User: The target is guanosine polyphosphate pyrophosphohydrolase from an unclassified Rickettsia.

Target sequence: MEDINDWQVKYENCKYADRLLSKLSELNQQVTIPVNINEITKGIYYAKKYHGSQMRQSGDPYYSHPIEVAYMVAEYAVLKIPKYYRTDMIITSLLHDTIEDTTLTENMIGRVFGKQIASQVKDLTRVKSYGKISAAEIIELLFQQKKKDVLFIKLFDRLHNMQTIGAKSPEKINKIRKETMECFLTLAAHLGIGNIEKEMIKLCAQIQKMVHH

Starting nanobody, numbered sequentially: AVQLQASGGGFVQPGGSLRLSCAASGFTFSLYIMGWFRQAPGKEREFVSAINAYGVSTYYADSVKGRFTISRDNSKNTVYLQMNSLRAEDTATYYCARAPFILIPKRFKRGEADVWGQGTQVTVSS

Folding the sequences together gives this model.
């Protein structure tokens, strides 16, 4: 049973959540339509609950990743594409791995946050009823469906994984580098965020040196 | 207006080489996958090669692999096809094409193209 009525009592702040919520308060003063801080805090609660005590190789909790993706999505939306600065975009960023990696289901997300966010999280999930699909297939499908906002989230998910790649196996590092060169650079260019495209090129070169290719 | 202008065709002996060019205008060239197709008399237009928007991924039809090289220069809005070791079977009109959003060159089929060039004739004959 979801904590729909009592999550506020159970919510525990942390340095990752504090950083994001402070940034959103700052960004809300700069925009015409502020995001709903209370709903986003509920999103943080669910991300932390369902990712649990999982840890990254850095020693950070796993849930620090979706919080940082949400941070980047919020910041770059305000800077580059203000129509993407929306509560649903931030919550979807927080929950984007939960269907794939946790027991949180699309139906549960729909009950707590509504159908739009549930659909967006499902769109970002590579595991389908008929098997896992490639990054290129997901990106092409979402682009054909005119879901550039969902693709904006996927771009920053990839960027954060590249920025934090140091603990991953050489096989996974090469896969991330290849996928980035094949489809994410083109995606960044289509979204009109050329500084992110340049950053990804730089990271691909650094990543290649790490596996000495 | 969106336009693709292919050039560089001609007559060549078997074993010879030609370099085709396709100049693009009227759109942001660097955002699009580009491809080359060819059509011999009495045959359907067939895939030759494709190159992704960033220029790092390519794909070739089996009949031309190892002999043809696709490349692009996004600063000149131009895609190229270097054709080496030409054979009589390569005789065709060569067309460049654009697709609206294909990321992987292998997925660029004839039906995906939304803009075609006028074509340039390549004739390989002794």
């Amino acid at each position: 049973m979801e904590d729909i009525n009592d999550w506020q009592v159970k919510y525990e702040n942390c340095k990752y959540a504090d950083r994001l919520l402070s940034k959103l308060s700052e960004l809300n003063q700069q925009v015409t339509i502020p995001v709903n801080i209370n709903e986003i805090t509920k999103g943080i609660y669910y991300a932390k609950k369902y990712h649990g005590s999982q840890m990254r190789q850095s020693g950070d909790p796993y849930y620090s990743h979706p919080i940082e993706v949400a941070y980047m999505v919020a910041e770059y939306a305000v800077l580059k594409i203000p129509k993407y600065y929306r509560t649903d975009m931030i919550i979807t960023s927080l929950l984007h791995d939960t269907i794939e990696d946790t027991t949180l289901t699309e139906n549960m997300i729909g009950r707590v946050f509504g159908k739009q966010i549930a659909s967006q999280v499902k769109d970002l999930t590579r595991v389908k009823s008929y098997g896992k699909i490639s990054a290129a297939e997901i990106i092409e499908l979402l682009f054909q469906q005119k879901k550039k906002d969902v693709l904006f989230i996927k771009l920053f998910d990839r960027l954060h994984n590249m920025q934090t790649i140091g603990a991953k196996s050489p096989e996974k590092i090469n896969k991330i580098r290849k996928e980035t060169m094949e489809c994410f650079l083109t995606l960044a260019a289509h979204l009109g965020i050329g500084n992110i495209e340049k950053e990804m090129i730089k990271l691909c070169a650094q990543i290649q040196k790490m596996v000495h290719h | 207006a969106v336009q693709l202008q292919a050039s560089g065709g001609g007559f060549v002996q078997p074993g010879g080489s030609l370099r085709l060019s396709c100049a693009a205008s009227g759109f942001t060239f660097s955002l699009y996958i580009m491809g080359w197709f060819r059509q011999a008399p009495g045959k359907e237009r067939e895939f030759v090669s494709a190159i992704n928007a960033y220029g790092v991924s390519t794909y070739y039809a089996d009949s031309v692999k190892g002999r043809f090289t696709i490349s692009r220069d996004n600063s000149k809005n131009t895609v190229y096809l270097q054709m080496n070791s030409l054979r009589a079977e390569d005789t065709a009109t060569y067309y460049c094409a654009r697709a609206p959003f294909i990321l992987i060159p292998k997925r660029f089929k004839r039906g995906e193209a939304d803009v075609w060039g006028q074509g340039t004739q390549v004739t390989v004959s002794s």

Every structure and binding outcome here comes from prediction, not measurement.

What does P100T do in the binder's CDR3?

Advisor: Pro100 only grazes target His190. The mutant comes out behind in the prediction, with no reliable placement on the target. Proline's rigid ring may help shape this version of the loop.

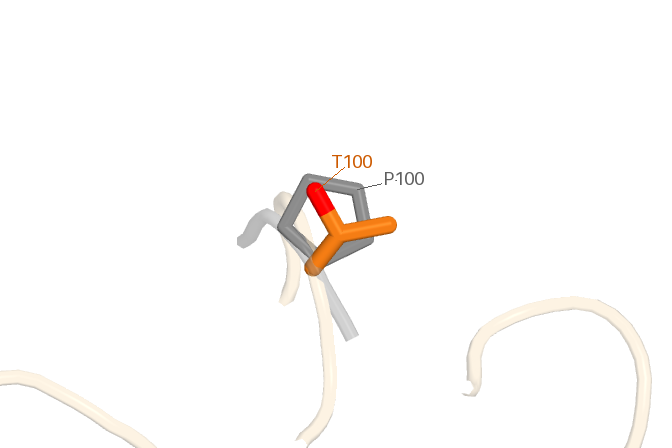
P100T, with the old side chain gray and the new one orange; target residues, otherwise blue, are too distant to draw. Each close-up shows one of several predicted models, with close polar atoms joined by dashes; a bond that most other predictions lack is treated as absent in the text.

User: What about F101W next door?

Advisor: Phe101 rests against target Ile139, Phe143 and His190. Predicted affinity is essentially unchanged, so the baseline stays. Trp101 meets target Phe143 and Lys146, and CDR2 gains contacts, but binder Leu103 loses some packing and binder Arg107 loses its salt bridge to target Glu140. These changes may cancel out.

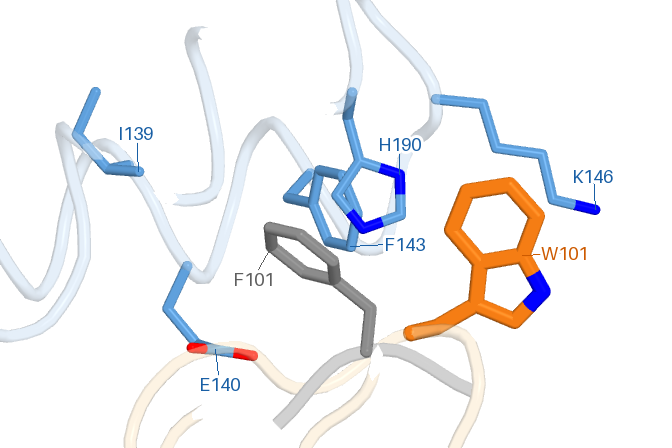
F101W beside target Ile139, Phe143, Lys146 and His190.

User: And L31F+L103I?

Advisor: Leu31 in CDR1 touches target Ala189 and His190, while Leu103 in CDR3 nestles among target Ile139, Glu140, Cys183 and Thr186. The pair is expected to reduce affinity greatly. No dependable complex emerges, and neither substitution can be blamed individually.

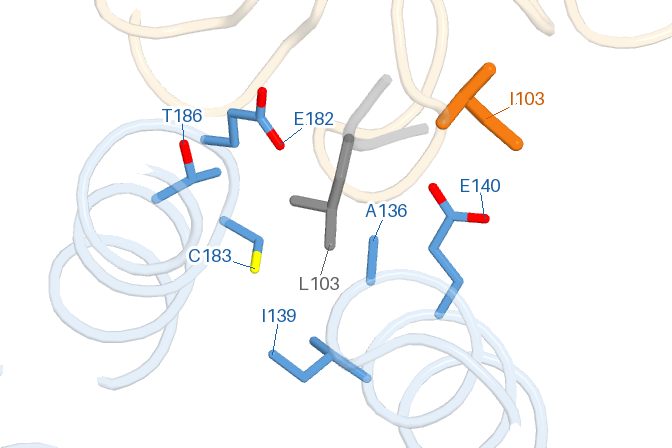
L103I laid onto the earlier pose, near target Ile139, Glu140, Cys183 and Thr186.

User: How does L103N fare?

Advisor: Besides that packing, Leu103 makes a backbone hydrogen bond to target Glu140. The mutant falls far behind in the prediction and has no trustworthy pose. Asparagine is probably too polar for this largely hydrophobic patch between helices.

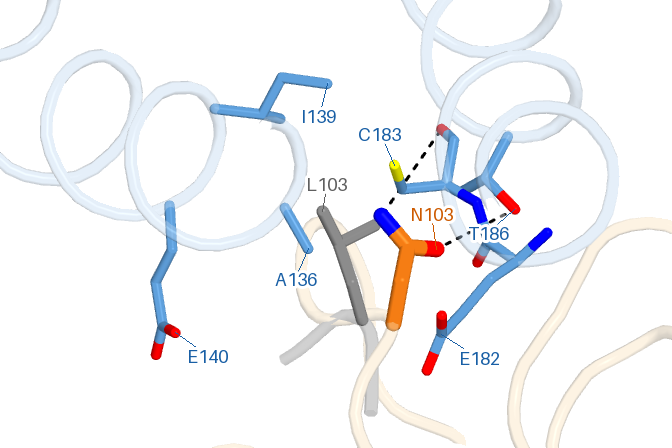
L103N among target Ile139, Glu140, Cys183 and Thr186.

User: And L103Y?

Advisor: This replaces the same leucine, next to target Ile139 and Cys183. A large drop in affinity is predicted, with no convincing docked structure. Tyrosine's ring may be too bulky for the space.

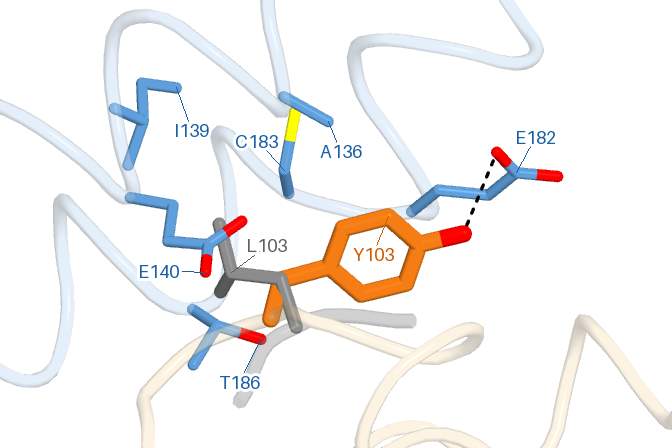
L103Y near target Ile139, Cys183 and Thr186.

User: What happens with I104L?

Advisor: Ile104 in CDR3 leans on target Ala136. The substitution is expected to enhance affinity, and this mutant becomes the baseline. Leu104 keeps the contact, and binder Leu103 now reaches Ala136 too. Moving the side chain's branch away from the backbone may let the loop settle closer.

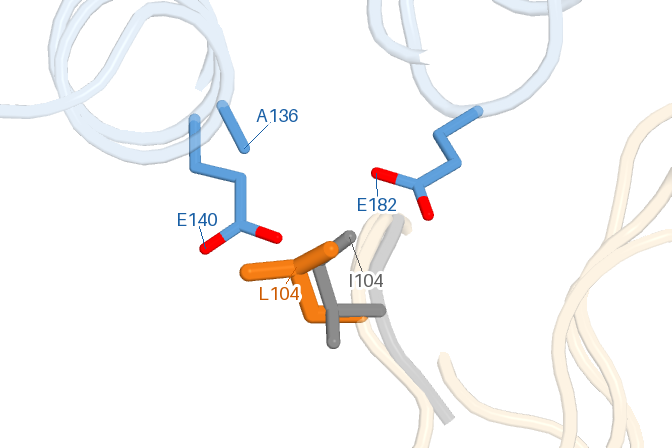
I104L with target Ala136, Glu140 and Glu182.

User: What about L31A+F101V?

Advisor: Leu31 contacts target Ala189 and His190, and Phe101 now covers target Ile139, Glu140, Phe143 and His190. The prediction puts this mutant far behind. It cannot be placed reliably, perhaps because the shorter side chains bury less hydrophobic surface.

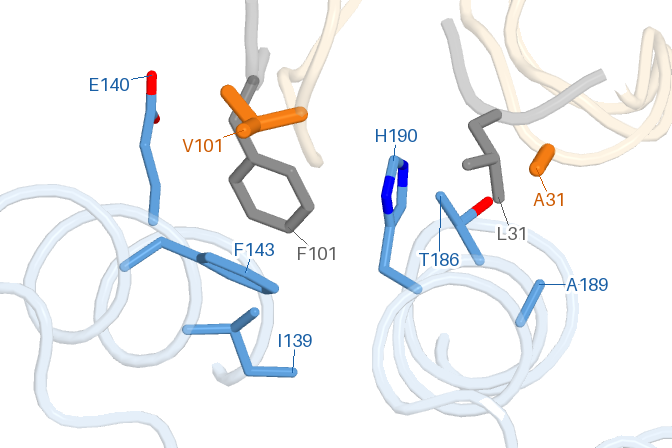
L31A+F101V near target Ile139, Phe143, Ala189 and His190.

User: And V56F+F101V?

Advisor: Val56 in CDR2 touches target Met181, while Phe101 covers the patch around target Phe143. Affinity is expected to fall sharply, and the pose is uncertain. F101V is common to this mutant and the previous one, making it a suspect.

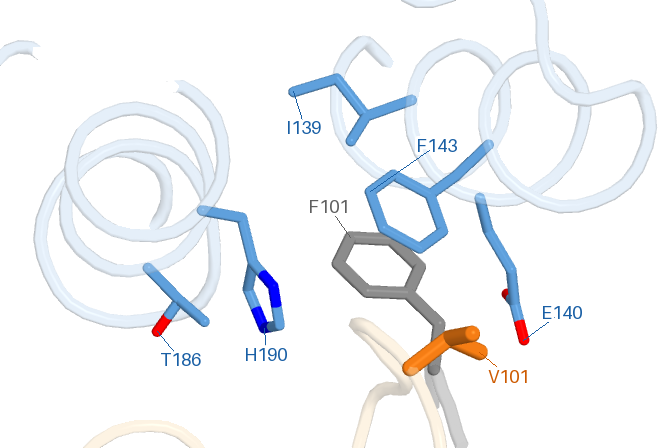
F101V from this pair, near target Ile139, Phe143 and His190.

User: What does F101V do alone?

Advisor: It removes the ring spanning target Ile139, Glu140, Phe143 and His190. The mutant comes out far behind in the prediction, again without a credible pose. Valine probably cannot fill that space in this loop arrangement, which could account for both preceding results.

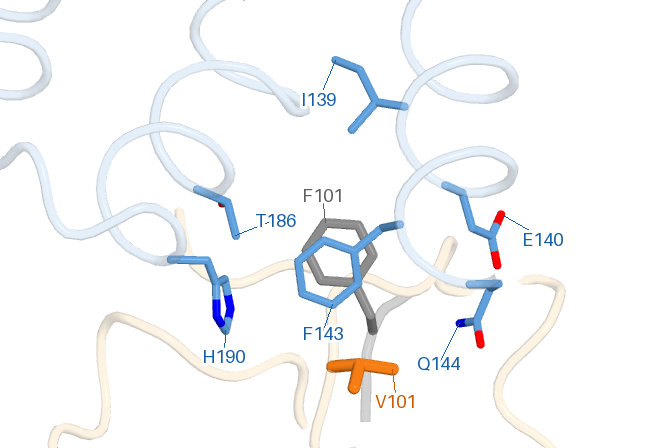
F101V facing target Ile139, Glu140, Phe143 and His190.

User: How does P100T behave with Leu104 present?

Advisor: Pro100 still just brushes target His190. The substitution is expected to reduce affinity. Thr100 finds no lasting contact, so it may give up rigidity for nothing in return.

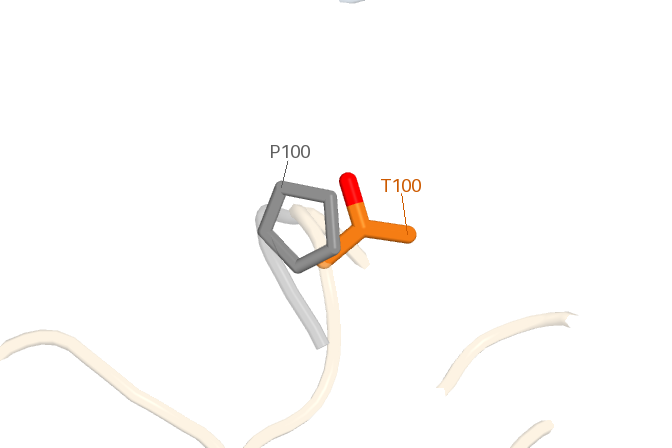
P100T, with no target residue near enough to draw.

User: What about A53G in CDR2?

Advisor: Ala53 lightly touches target Thr186. This mutant trails the baseline in the prediction. Gly53 has no consistent partner, and although binder Asn52 and Ser57 gain contacts around target Met181 and Glu182, binder Phe101 and Leu103 lose some packing. Glycine's flexibility may let CDR2 rearrange at CDR3's expense.

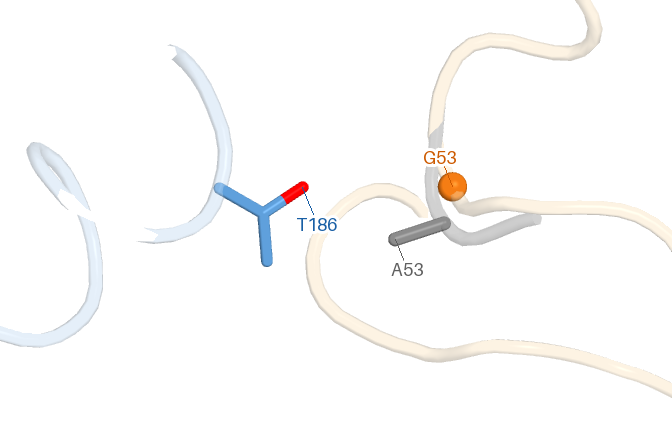
A53G beside target Thr186.

User: And L104F?

Advisor: Leu104 sits against target Ala136. Predicted affinity drops steeply, and no well-defined complex results. A rigid aromatic ring may not fit so close to the helix.

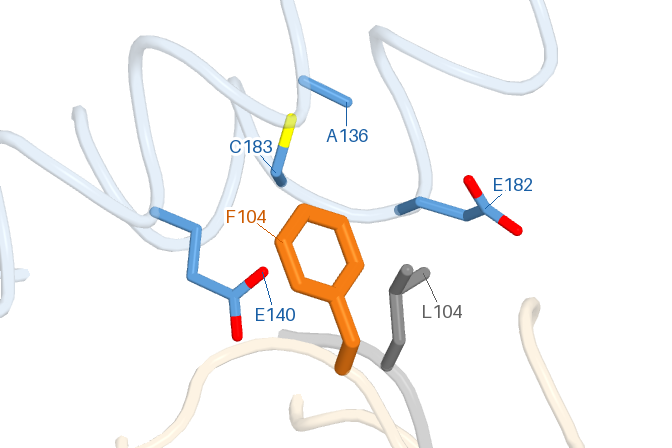
L104F near target Ala136, Glu140, Glu182 and Cys183.

User: What does S57R do?

Advisor: Ser57 in CDR2 skims target Glu182. The mutant comes out behind in the prediction. Arg57 forms a salt bridge with that glutamate but lies near the positive target Lys178, and binder Val56 loses target Met181. Repulsion and lost packing may outweigh the new bridge.

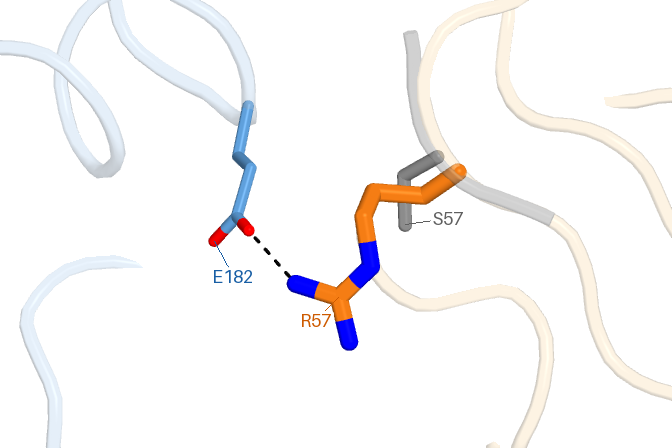
S57R beside target Glu182.

User: What about P100T+F101V?

Advisor: Pro100 grazes target His190, and Phe101 lies across target Ile139, Glu140, Phe143 and His190. Together the substitutions are expected to enhance affinity, and both join the baseline, although each alone is unfavorable.

The binder shifts. Thr100 makes a backbone hydrogen bond to target Gln144, and Val101 rests on target Glu140. Binder Ile102 gains a backbone hydrogen bond to Glu140 and packs against target Phe143, while binder Tyr32 meets target His190. In CDR2, Tyr54 loses target Glu197 and Val56 loses target Met181. Removing both the proline and the aromatic ring plausibly allows a new fit, with Ile102 taking over part of Phe101's role.

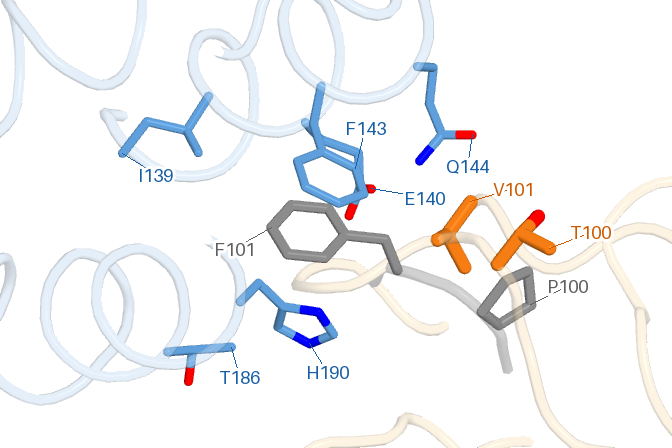
P100T+F101V with target Glu140, Phe143, Gln144 and His190.

User: How does L31A fare on this baseline?

Advisor: Leu31 lies against target Ala189 and His190, with a backbone hydrogen bond to the latter. The mutant comes out ahead in the prediction and becomes the baseline. Ala31 keeps the hydrogen bond and gives up the packing, so the contacts do not explain the gain.

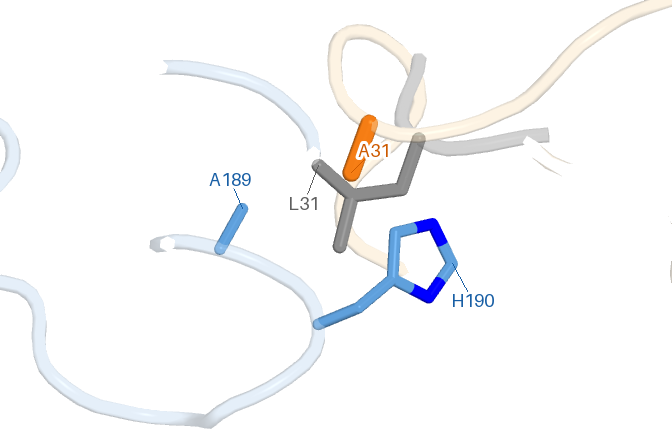
L31A beside target Ala189 and His190.

User: And I102K+L104Y?

Advisor: Ile102 contacts target Phe143 and His190, Leu104 contacts target Ala136, Glu137 and Glu140, and both make backbone hydrogen bonds to Glu140. The pair is expected to reduce affinity severely, leaving no reliable pose. Lysine may bury a charge and tyrosine may crowd the helix, but their effects cannot be separated.

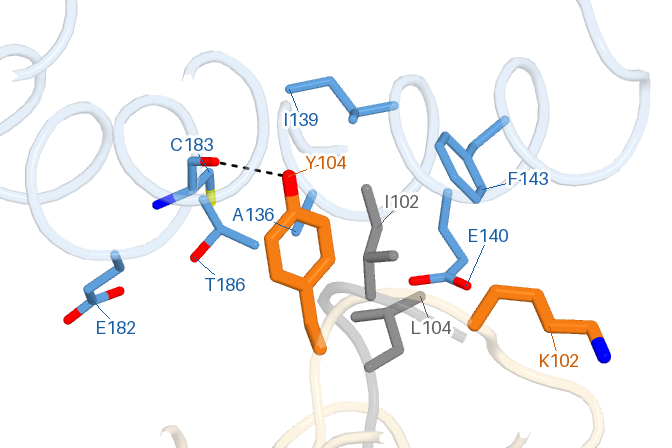
I102K+L104Y near target Ala136, Glu140 and Phe143.

User: Which design is best overall, and what does this target want?

Advisor: The best carries L31A+P100T+F101V+I104L. It comes out far ahead of the start in the prediction, with a confidently modelled interface.

Its sequence: AVQLQASGGGFVQPGGSLRLSCAASGFTFSAYIMGWFRQAPGKEREFVSAINAYGVSTYYADSVKGRFTISRDNSKNTVYLQMNSLRAEDTATYYCARATVILLPKRFKRGEADVWGQGTQVTVSS

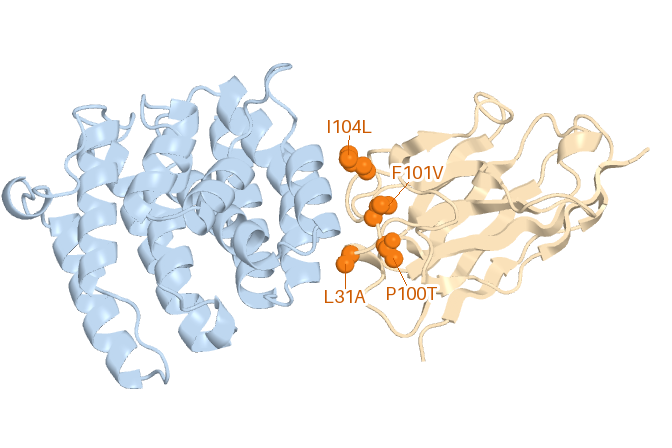
The whole final complex, with the target pale blue, the binder pale orange and the substituted side chains as orange spheres.

The predictions favor a CDR3 that lays aliphatic side chains along the target's helices: Ile102 against target Phe143 and His190, Leu103 among target Ala136, Ile139, Cys183 and Thr186, and Leu104 beside target Ala136 and Glu137. All three make backbone hydrogen bonds to target Glu140. Binder Thr100 and Val101 are favored only as a pair.

Around this core, the binder's small Ala31 and aromatic Tyr32 engage target His190, its Tyr54 covers target Met181 and Glu182, and its Lys106 forms a salt bridge with target Glu137.

In the binder, the predictions disfavor asparagine or tyrosine at 103, phenylalanine at 104, glycine at 53, arginine at 57, and the pairs L31F+L103I and I102K+L104Y. They also show that neighboring substitutions that each fall behind alone can come out ahead together.